# Fitting a helical minibinder to rubredoxin

This site on a bacterial rubredoxin posed a problem of mixed chemistry. Its strands exposed greasy side chains, while the surrounding loops offered hydroxyls, amides, charges and bare backbone. A binder had to cover the former without stranding the latter away from water.

Target sequence: MDRYQCRCQYVYDPVKGDATQGIAPMTPFADLPDSWVCPLCGLSKNFFVKEVGKPTSEQGHPTIKVTVKCFTTLRKAETCDMGEGTEHQLFEGATIHDLVEKLDIPMEAVMIVFVNNTEVDFQTVLKNGDRVALSPKTGGM

Starting binder: QSLKKKLRKKYMKKMKKMRDEIQKEKPGNAPSMERYFDYFEENPDEDPEEQYEIFEEMYDYIMNQ

The two are predicted to dock like this:
């Protein structure tokens, strides 16, 4: 699946989809409804061009699954709990930083990260089956 | 103010006991508990109940491995 760029320089990534308009991950640009518009500027699909010189992220990009637990103020129903944890799919090579972004948690809200019970930093590369726990700073909203 | 200081003193005493227990029983995780303890000591104006809740949940996580 190819990435497409709007005149405003927004890039549609079919691997990510577009949650703001209900487009699931792994949706090719061609499959977007004609009513879909650029989420940044509102232009129709007609103003998008295929991005050249960048590899597609669709094929040859294996995924991993990790289980995530969030302490106290970082908990979100359905995305990050403390009980059994919540499973998340990431591209192979994803880091803790990528995971925290996916969870929509500000980096500054996290104080300590555990992977398989060992403290790690945000640049740590995750592996399939990793168990992640995120612990907050005080004053989390 | 007086209630906040009183709660903080109570919780710091409890957190010190938890830290000491982790040092004895789970020494590999002791540095993480020490980082939180130091962070909470450096931030005395923050809510002591929130600090204790974070520390207690981390203690439970470490001790139930």
């Amino acid at each position: 699946m190819d990435r497409y760029q709007c005149r405003c320089q927004y890039v549609y990534d079919p691997v990510k989809g577009d949650a703001t308009q209900g487009i699931a991950p792994m949706t090719p640009f061609a499959d977007l409804p004609d009513s879909w518009v650029c989420p940044l500027c509102g232009l129709s699909k007609n103003f998008f061009v295929k991005e050249v010189g960048k590899p597609t992220s669709e094929q040859g990009h294996p995924t991993i699954k990790v289980t995530v637990k969030c302490f106290t103020t970082l908990r979100k129903a359905e995305t990050c709990d403390m009980g059994e944890g919540t499973e998340h799919q990431l591209f192979e090579g994803a880091t803790i930083h990528d995971l925290v972004e996916k969870l929509d948690i500000p980096m500054e809200a996290v104080m300590i990260v555990f992977v398989n019970n060992t403290e790690v930093d945000f640049q740590t590369v995750l592996k399939n089956g990793d168990r992640v726990a995120l612990s907050p700073k005080t004053g989390g909203m | 103010q007086s209630l906040k200081k009183k709660l903080r003193k109570k919780y710091m005493k409890k957190m010190k006991k938890m830290r000491d227990e982790i040092q004895k029983e789970k020494p590999g995780n002791a540095p993480s508990m020490e980082r939180y303890f130091d962070y909470f000591e450096e931030n005395p104006d923050e809510d002591p109940e929130e600090q204790y809740e974070i520390f207690e949940e981390m203690y439970d996580y470490i001790m139930n491995q």

All structures and binding effects here were computed rather than measured, and could be mistaken.

The binder had 65 residues, so every higher number below belongs to the target. Its second and third helices lay across target Phe71, Met111, Ile112 and Phe114, and the loop between them met target Thr138. Each design was made from the best one so far, called the baseline.

## The two contact helices

Variant S32R behaved as a severely compromised binder in the prediction. Binder Ser32, on helix 2, had rested against target Phe114 and hydrogen-bonded to Glu119. Arginine might seem a natural partner for that glutamate, but the variant could not be placed reliably. The position probably lacked room for so long a side chain, and serine stayed.

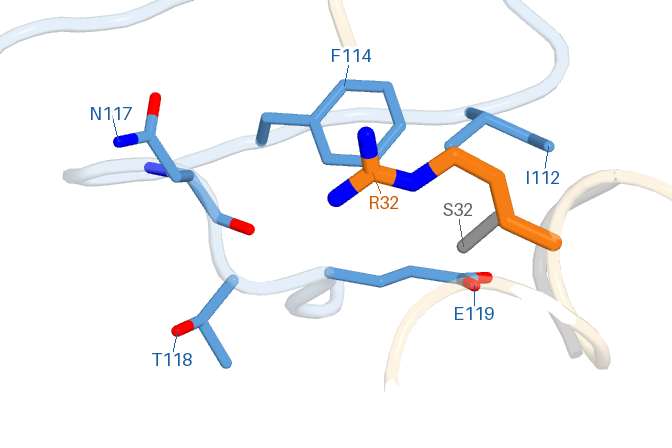
S32R overlaid on the earlier pose near target Phe114 and Glu119, with the old side chain gray, the new one orange and target residues blue. Each close-up shows one of several predicted models, with close polar atoms joined by dashes; the text goes by what most predictions agree on, which may be fewer bonds.

Introduced together into helix 3, E50L, E53Q and I54T were a predicted improvement for binding. Leu50 gave up glutamate's hydrogen bond to the target Gly139 backbone but covered Thr72 and Thr73 as well as Thr138. Gln53 settled against target Thr72, and Thr54 hydrogen-bonded to it. Threonine carries both a methyl and a hydroxyl, so mixed partners plausibly suited these loops, though no single mutation could be credited. All three entered the baseline.

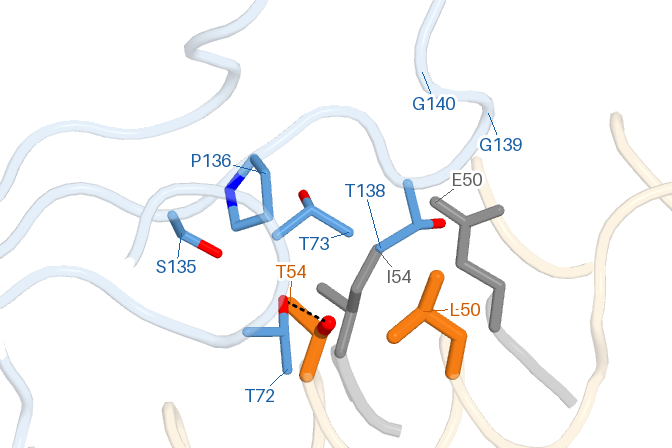
I54T and E50L among target Thr72, Thr73, Pro136 and Thr138.

Summed up briefly, the prediction for Y36I with E57Y was much worse. Ile36 touched target Met111 and Ile112 but lacked tyrosine's hydrogen bond to Thr138. Tyr57 lay against target Phe71 and Met82, forfeiting glutamate's salt bridge to Arg75 and its bond to the Thr72 backbone. The added nonpolar contact apparently did not repay those losses.

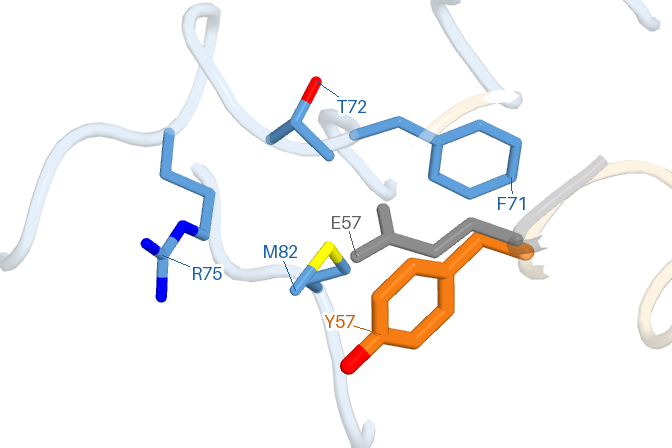
E57Y beside target Phe71, Thr72, Arg75 and Met82.

## The connecting loop and the flanking helices

With E46R in place, the binder was predicted to underperform the baseline. In the binder's loop, Glu46 had hydrogen-bonded to target Thr138 and the Gly139 backbone. Arginine bonded to the Thr138 backbone instead and reached Met141, while binder Tyr39 also lost its bond to Gly139. This target loop may have preferred a compact hydrogen-bond acceptor to a long donor.

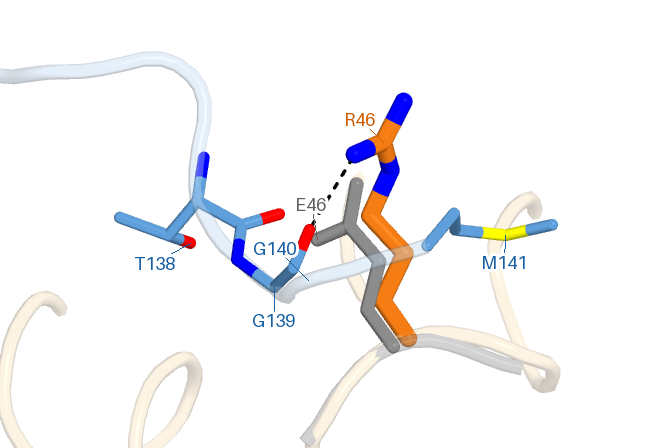
E46R beside target Thr138, Gly139 and Met141.

The variant carrying Y36V, Q53D and Y61N was modelled as a badly compromised binder. Binder Tyr36 had met target Met111 and Thr138, Gln53 had touched Thr72, and Tyr61 had covered Phe71, Phe114 and Ala133 while bonding to Asn117. No dependable pose emerged. Removing two rings probably cost buried surface, but the blame could not be divided.

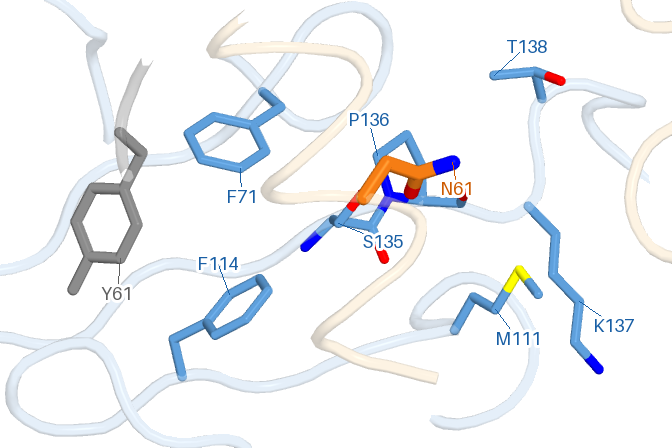
Y61N superimposed on the earlier pose, with target Phe71, Met111 and Phe114.

Y36F with Y39E was a predicted setback for binding. Phe36 touched target Thr138 but had no hydroxyl to bond with it. Glu39 kept target Met111 yet lost tyrosine's contact with Lys137 and its bonds to the Thr138 and Gly139 backbone. Binder Glu46 lost its hydrogen bonds too, suggesting a looser hold on the whole loop.

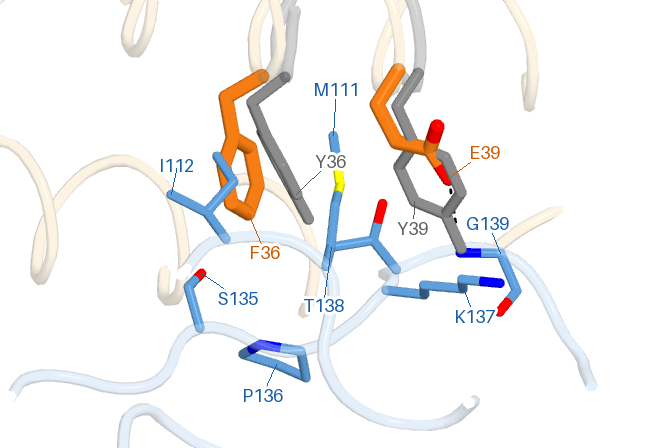
Y39E and Y36F near target Met111, Lys137, Thr138 and Gly139.

In a word, the prediction for Q51R was worse. Binder Gln51, on helix 3, had only grazed target Thr138, whereas arginine leaned on it and formed a hydrogen bond. These contacts did not explain the decline.

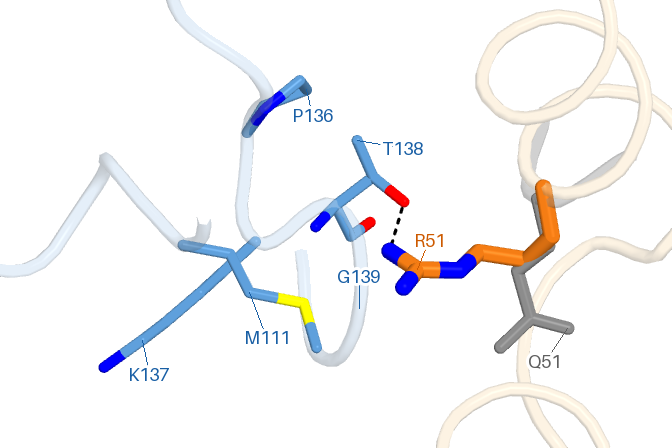
Q51R near target Pro136, Lys137 and Thr138.

Carrying Y36S and L50N, the binder fell short of the baseline in predicted binding. Ser36 scarcely reached target Met111, and Asn50 only brushed the Thr72, Thr73 and Thr138 surface that leucine had covered. Both mutations replaced hydrophobic bulk with polar groups, which likely left the interface less well filled.

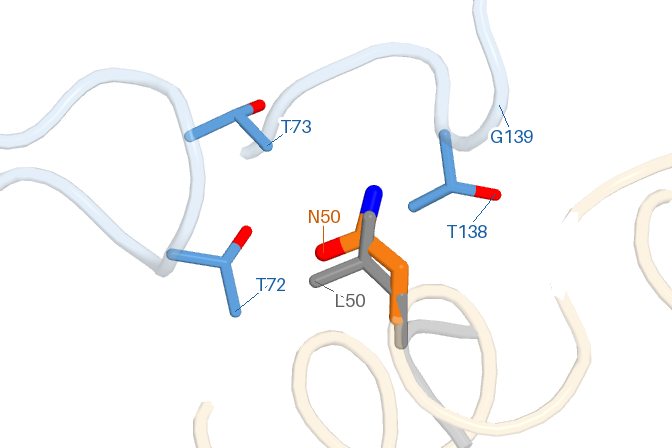
L50N facing target Thr72, Thr73 and Thr138.

## Along helix 3

Variant E57D behaved in the calculation as roughly equivalent to the baseline. The shorter aspartate kept the target Phe71 contact and the bond to the Thr72 backbone, added Met82, and lost the Arg75 salt bridge. That bridge therefore seemed dispensable when the other interactions survived. With no clear gain, binder Glu57 stayed.

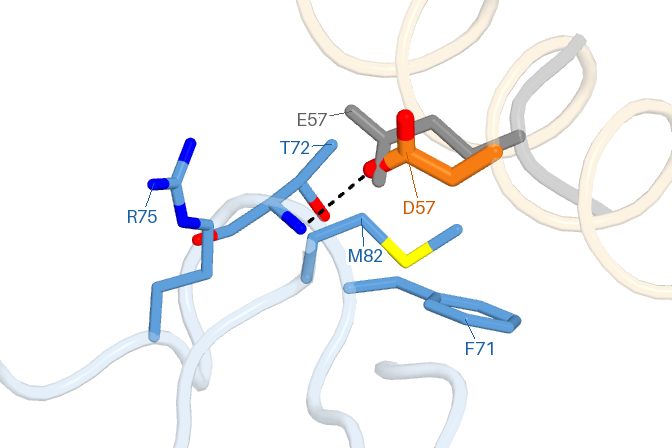
E57D with target Phe71, Thr72, Arg75 and Met82.

Together, Q53M and Y61F were a large setback for predicted binding. Binder Gln53 had lain against target Thr72, and Tyr61 had hydrogen-bonded to both the side chain and backbone of Asn117. The variant found no trustworthy placement. The missing tyrosine hydroxyl was one possible cause, but methionine at position 53 could also have been responsible.

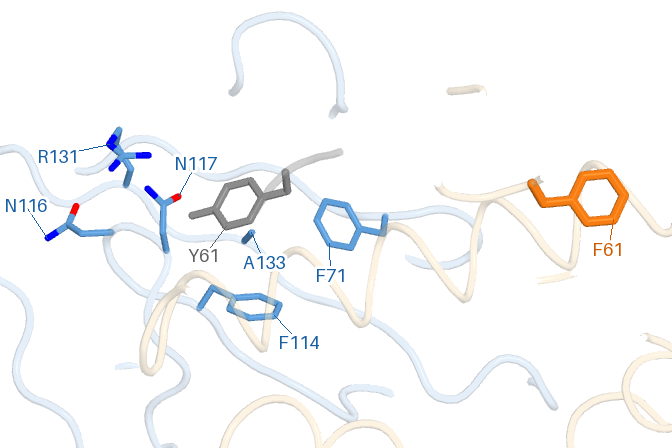
Y61F laid onto the earlier pose near target Phe71, Phe114, Asn117 and Ala133.

## Around the target's Thr138 loop

For E46K with Q65N, the computed verdict was worse. Lys46 still touched target Gly139 but made neither of glutamate's hydrogen bonds, consistent with an amine that cannot accept them. At the binder's tip, Asn65 bonded to target Arg131 and, through backbone, to Asn117. The earlier E46R result made lysine the likelier culprit.

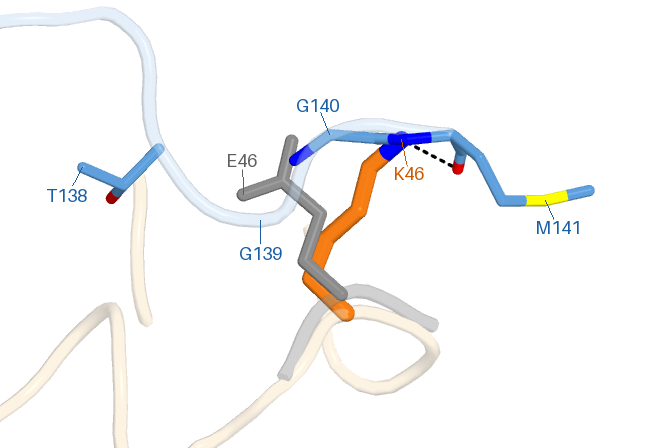
E46K next to target Thr138, Gly139 and Gly140.

With Y39E and E46Q in place, the modelled binder underperformed the baseline. Glu39 hydrogen-bonded to target Thr138 but lost the ring's Lys137 contact and the backbone bonds. Gln46 kept the bond to target Gly139 and lost the one to Thr138. Polar groups remained available here, so their shape and placement presumably mattered.

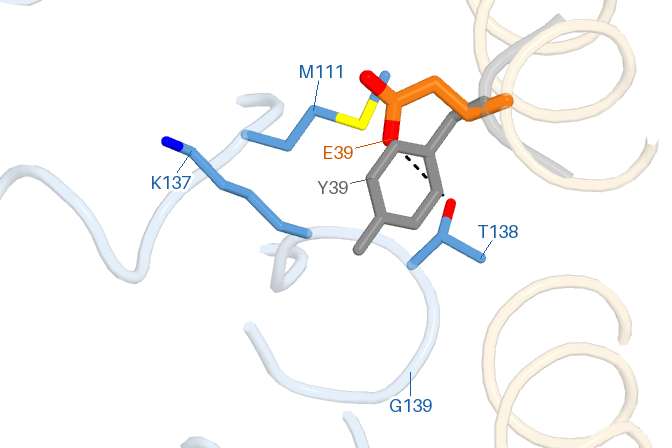
Y39E beside target Met111, Lys137, Thr138 and Gly139.

The variant combining R35F, Y39T and M58V came out as a greatly weakened binder in the prediction. Phe35 touched target Met111, as arginine had, while Thr39 made no lasting contact. Val58 retained target Phe71 and Phe114 but lost Ile112 and Ser135, and binder Glu46 shed its hydrogen bonds. The short, branched replacements probably lacked the necessary reach.

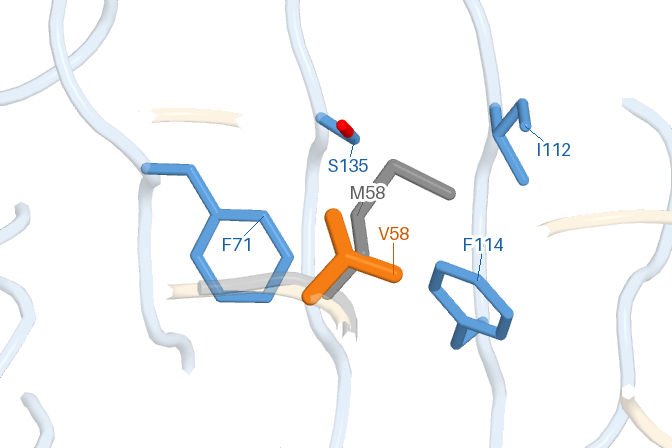
M58V over target Phe71, Ile112, Phe114 and Ser135.

## The strand face and its rim

Introducing Q23A and N29F improved predicted binding. Binder position 23, on helix 1, had no persistent target contact before or after. On helix 2, Phe29 exchanged asparagine's bond to the target Asn117 backbone for packing against Phe114 and Asn117. Aromatic contact was the likelier source of the gain, although N29F was never tested alone. Binder Tyr61 lost its Asn117 hydrogen bonds, so those appeared inessential here. Both mutations joined the baseline.

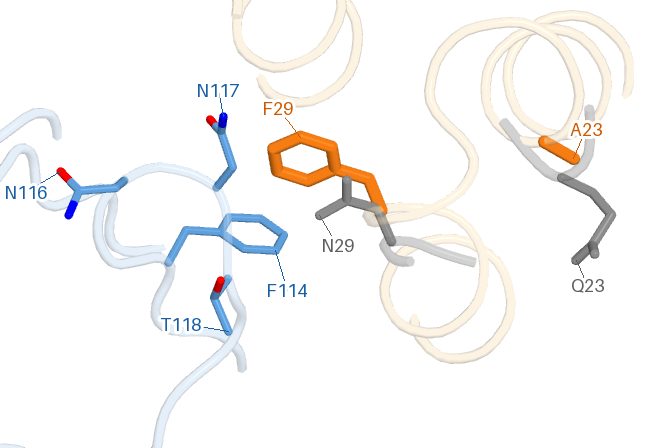
N29F and Q23A, shown with target Phe114, Asn116 and Asn117.

The short verdict on F29S, E46D and M58E was far worse predicted binding. Binder Phe29 and Met58 had both covered target Phe114, with Met58 also on Phe71, while Glu46 had held the Thr138 loop. No reliable complex was obtained. Stripping away a ring and pushing a charge onto the aromatic patch plausibly undid the hydrophobic center.

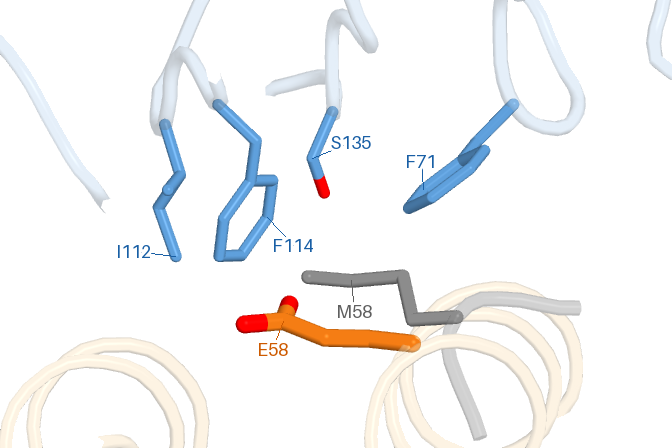
M58E with target Phe71, Ile112, Phe114 and Ser135.

With Q53N, the binder was expected to bind less well than the baseline. Asparagine kept the amide but was one methylene shorter, and it hardly reached target Thr72, where glutamine had rested. Binder Tyr36 also lost a bond to the target Pro136 backbone, and Phe40 its contact with Thr138. Length seemed to matter at this edge.

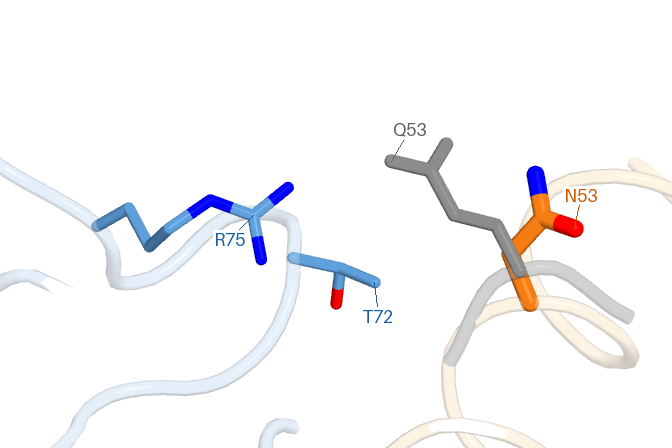
Q53N near target Thr72 and Arg75.

The F29T and Y39I variant behaved as a heavily compromised binder in the model. Thr29 lost target Phe114 and only skimmed Asn117. Ile39 kept target Met111 but released Lys137, Thr138 and Gly139, and binder Glu46 again lost its hydrogen bonds. Removing both rings probably loosened helix 2 at separate points.

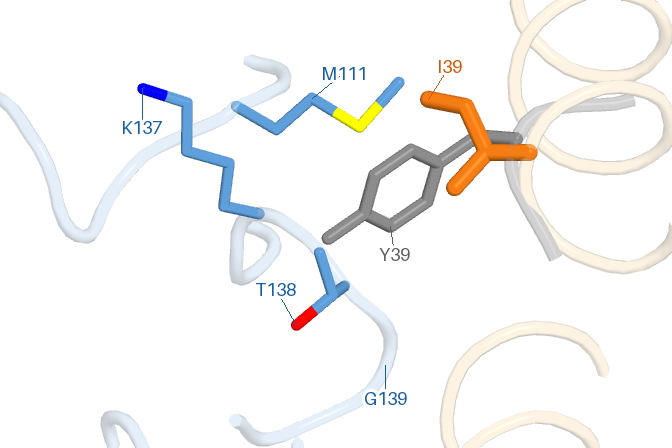
Y39I facing target Met111, Lys137, Thr138 and Gly139.

Introduced alone, Y36M was an improvement for predicted binding. Met36 lay on target Met111 and Ile112, as tyrosine had, without the bond to the Pro136 backbone. A flexible, unbranched, nonpolar chain may have fitted that patch more comfortably. The gain came even though binder Tyr39 lost its bonds to the target backbone, suggesting that they were not its whole value. Met36 was carried forward.

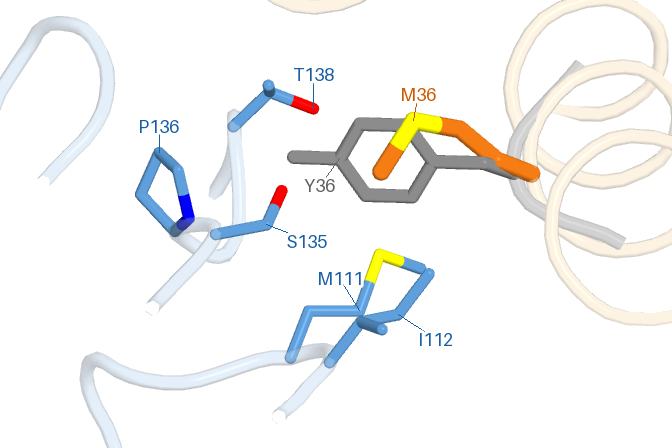
Y36M against target Met111, Ile112, Ser135 and Pro136.

Put briefly, K6R, F29Y and M36Q together were predicted to be much worse. Binder position 6 had no stable target contact with either side chain. Tyr29 preserved the ring's packing and added hydrogen bonds to target Asn117, but Gln36 made only glancing contact with Met111 and Ile112. Glutamine resembles methionine in size, so its polarity was a plausible cause, though not one tested in isolation.

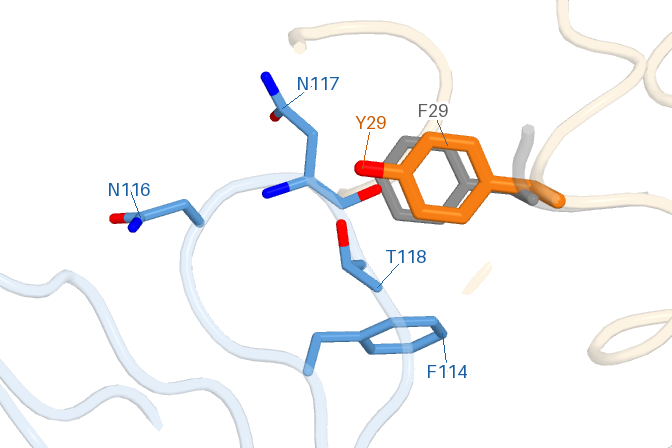
F29Y beside target Phe114, Asn116 and Asn117.

## What this surface wants from a binder

The best design was the one produced by Y36M, which also carried Q23A, N29F, E50L, E53Q and I54T. It was predicted to bind far better than the starting binder, with a confidently modelled interface.

Final sequence: QSLKKKLRKKYMKKMKKMRDEIAKEKPGFAPSMERMFDYFEENPDEDPELQYQTFEEMYDYIMNQ

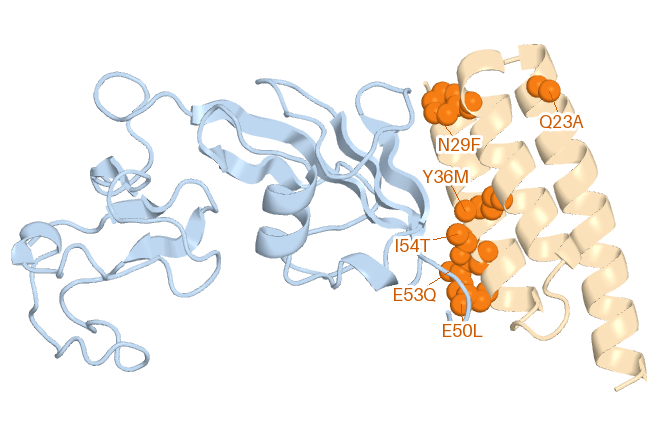
The final complex, with the target pale blue, the binder pale orange and side chains that differ from the start as orange spheres.

The predictions favored nonpolar cover for the target's strands: binder Phe29 on Phe114, Met36 on Met111 and Ile112, Met58 across Phe71 and Phe114, and the rings of Tyr39 and Tyr61 on Met111 and Phe71 respectively. Beside these, binder position 32 did much better as a small serine, bonded to target Glu119, than as arginine.

At the rim, they favored side chains with suitable reach and polarity. Binder Glu46 hydrogen-bonded to target Thr138 and Gly139, while Leu50, Gln53 and Thr54 jointly fitted the target's threonines. Either acidic residue served at binder position 57, next to the target Thr72 backbone.

The predictions argued against arginine at binder positions 32, 46 and 51, and against shortening Gln53. Designs that put small or strongly polar side chains at 29, 36, 50 or 58, or replaced Tyr39 or Tyr61, also fared poorly, although those mutations always came with others. An added hydrogen bond was no guarantee of better predicted binding, and several could be given up when the nonpolar surfaces stayed well covered.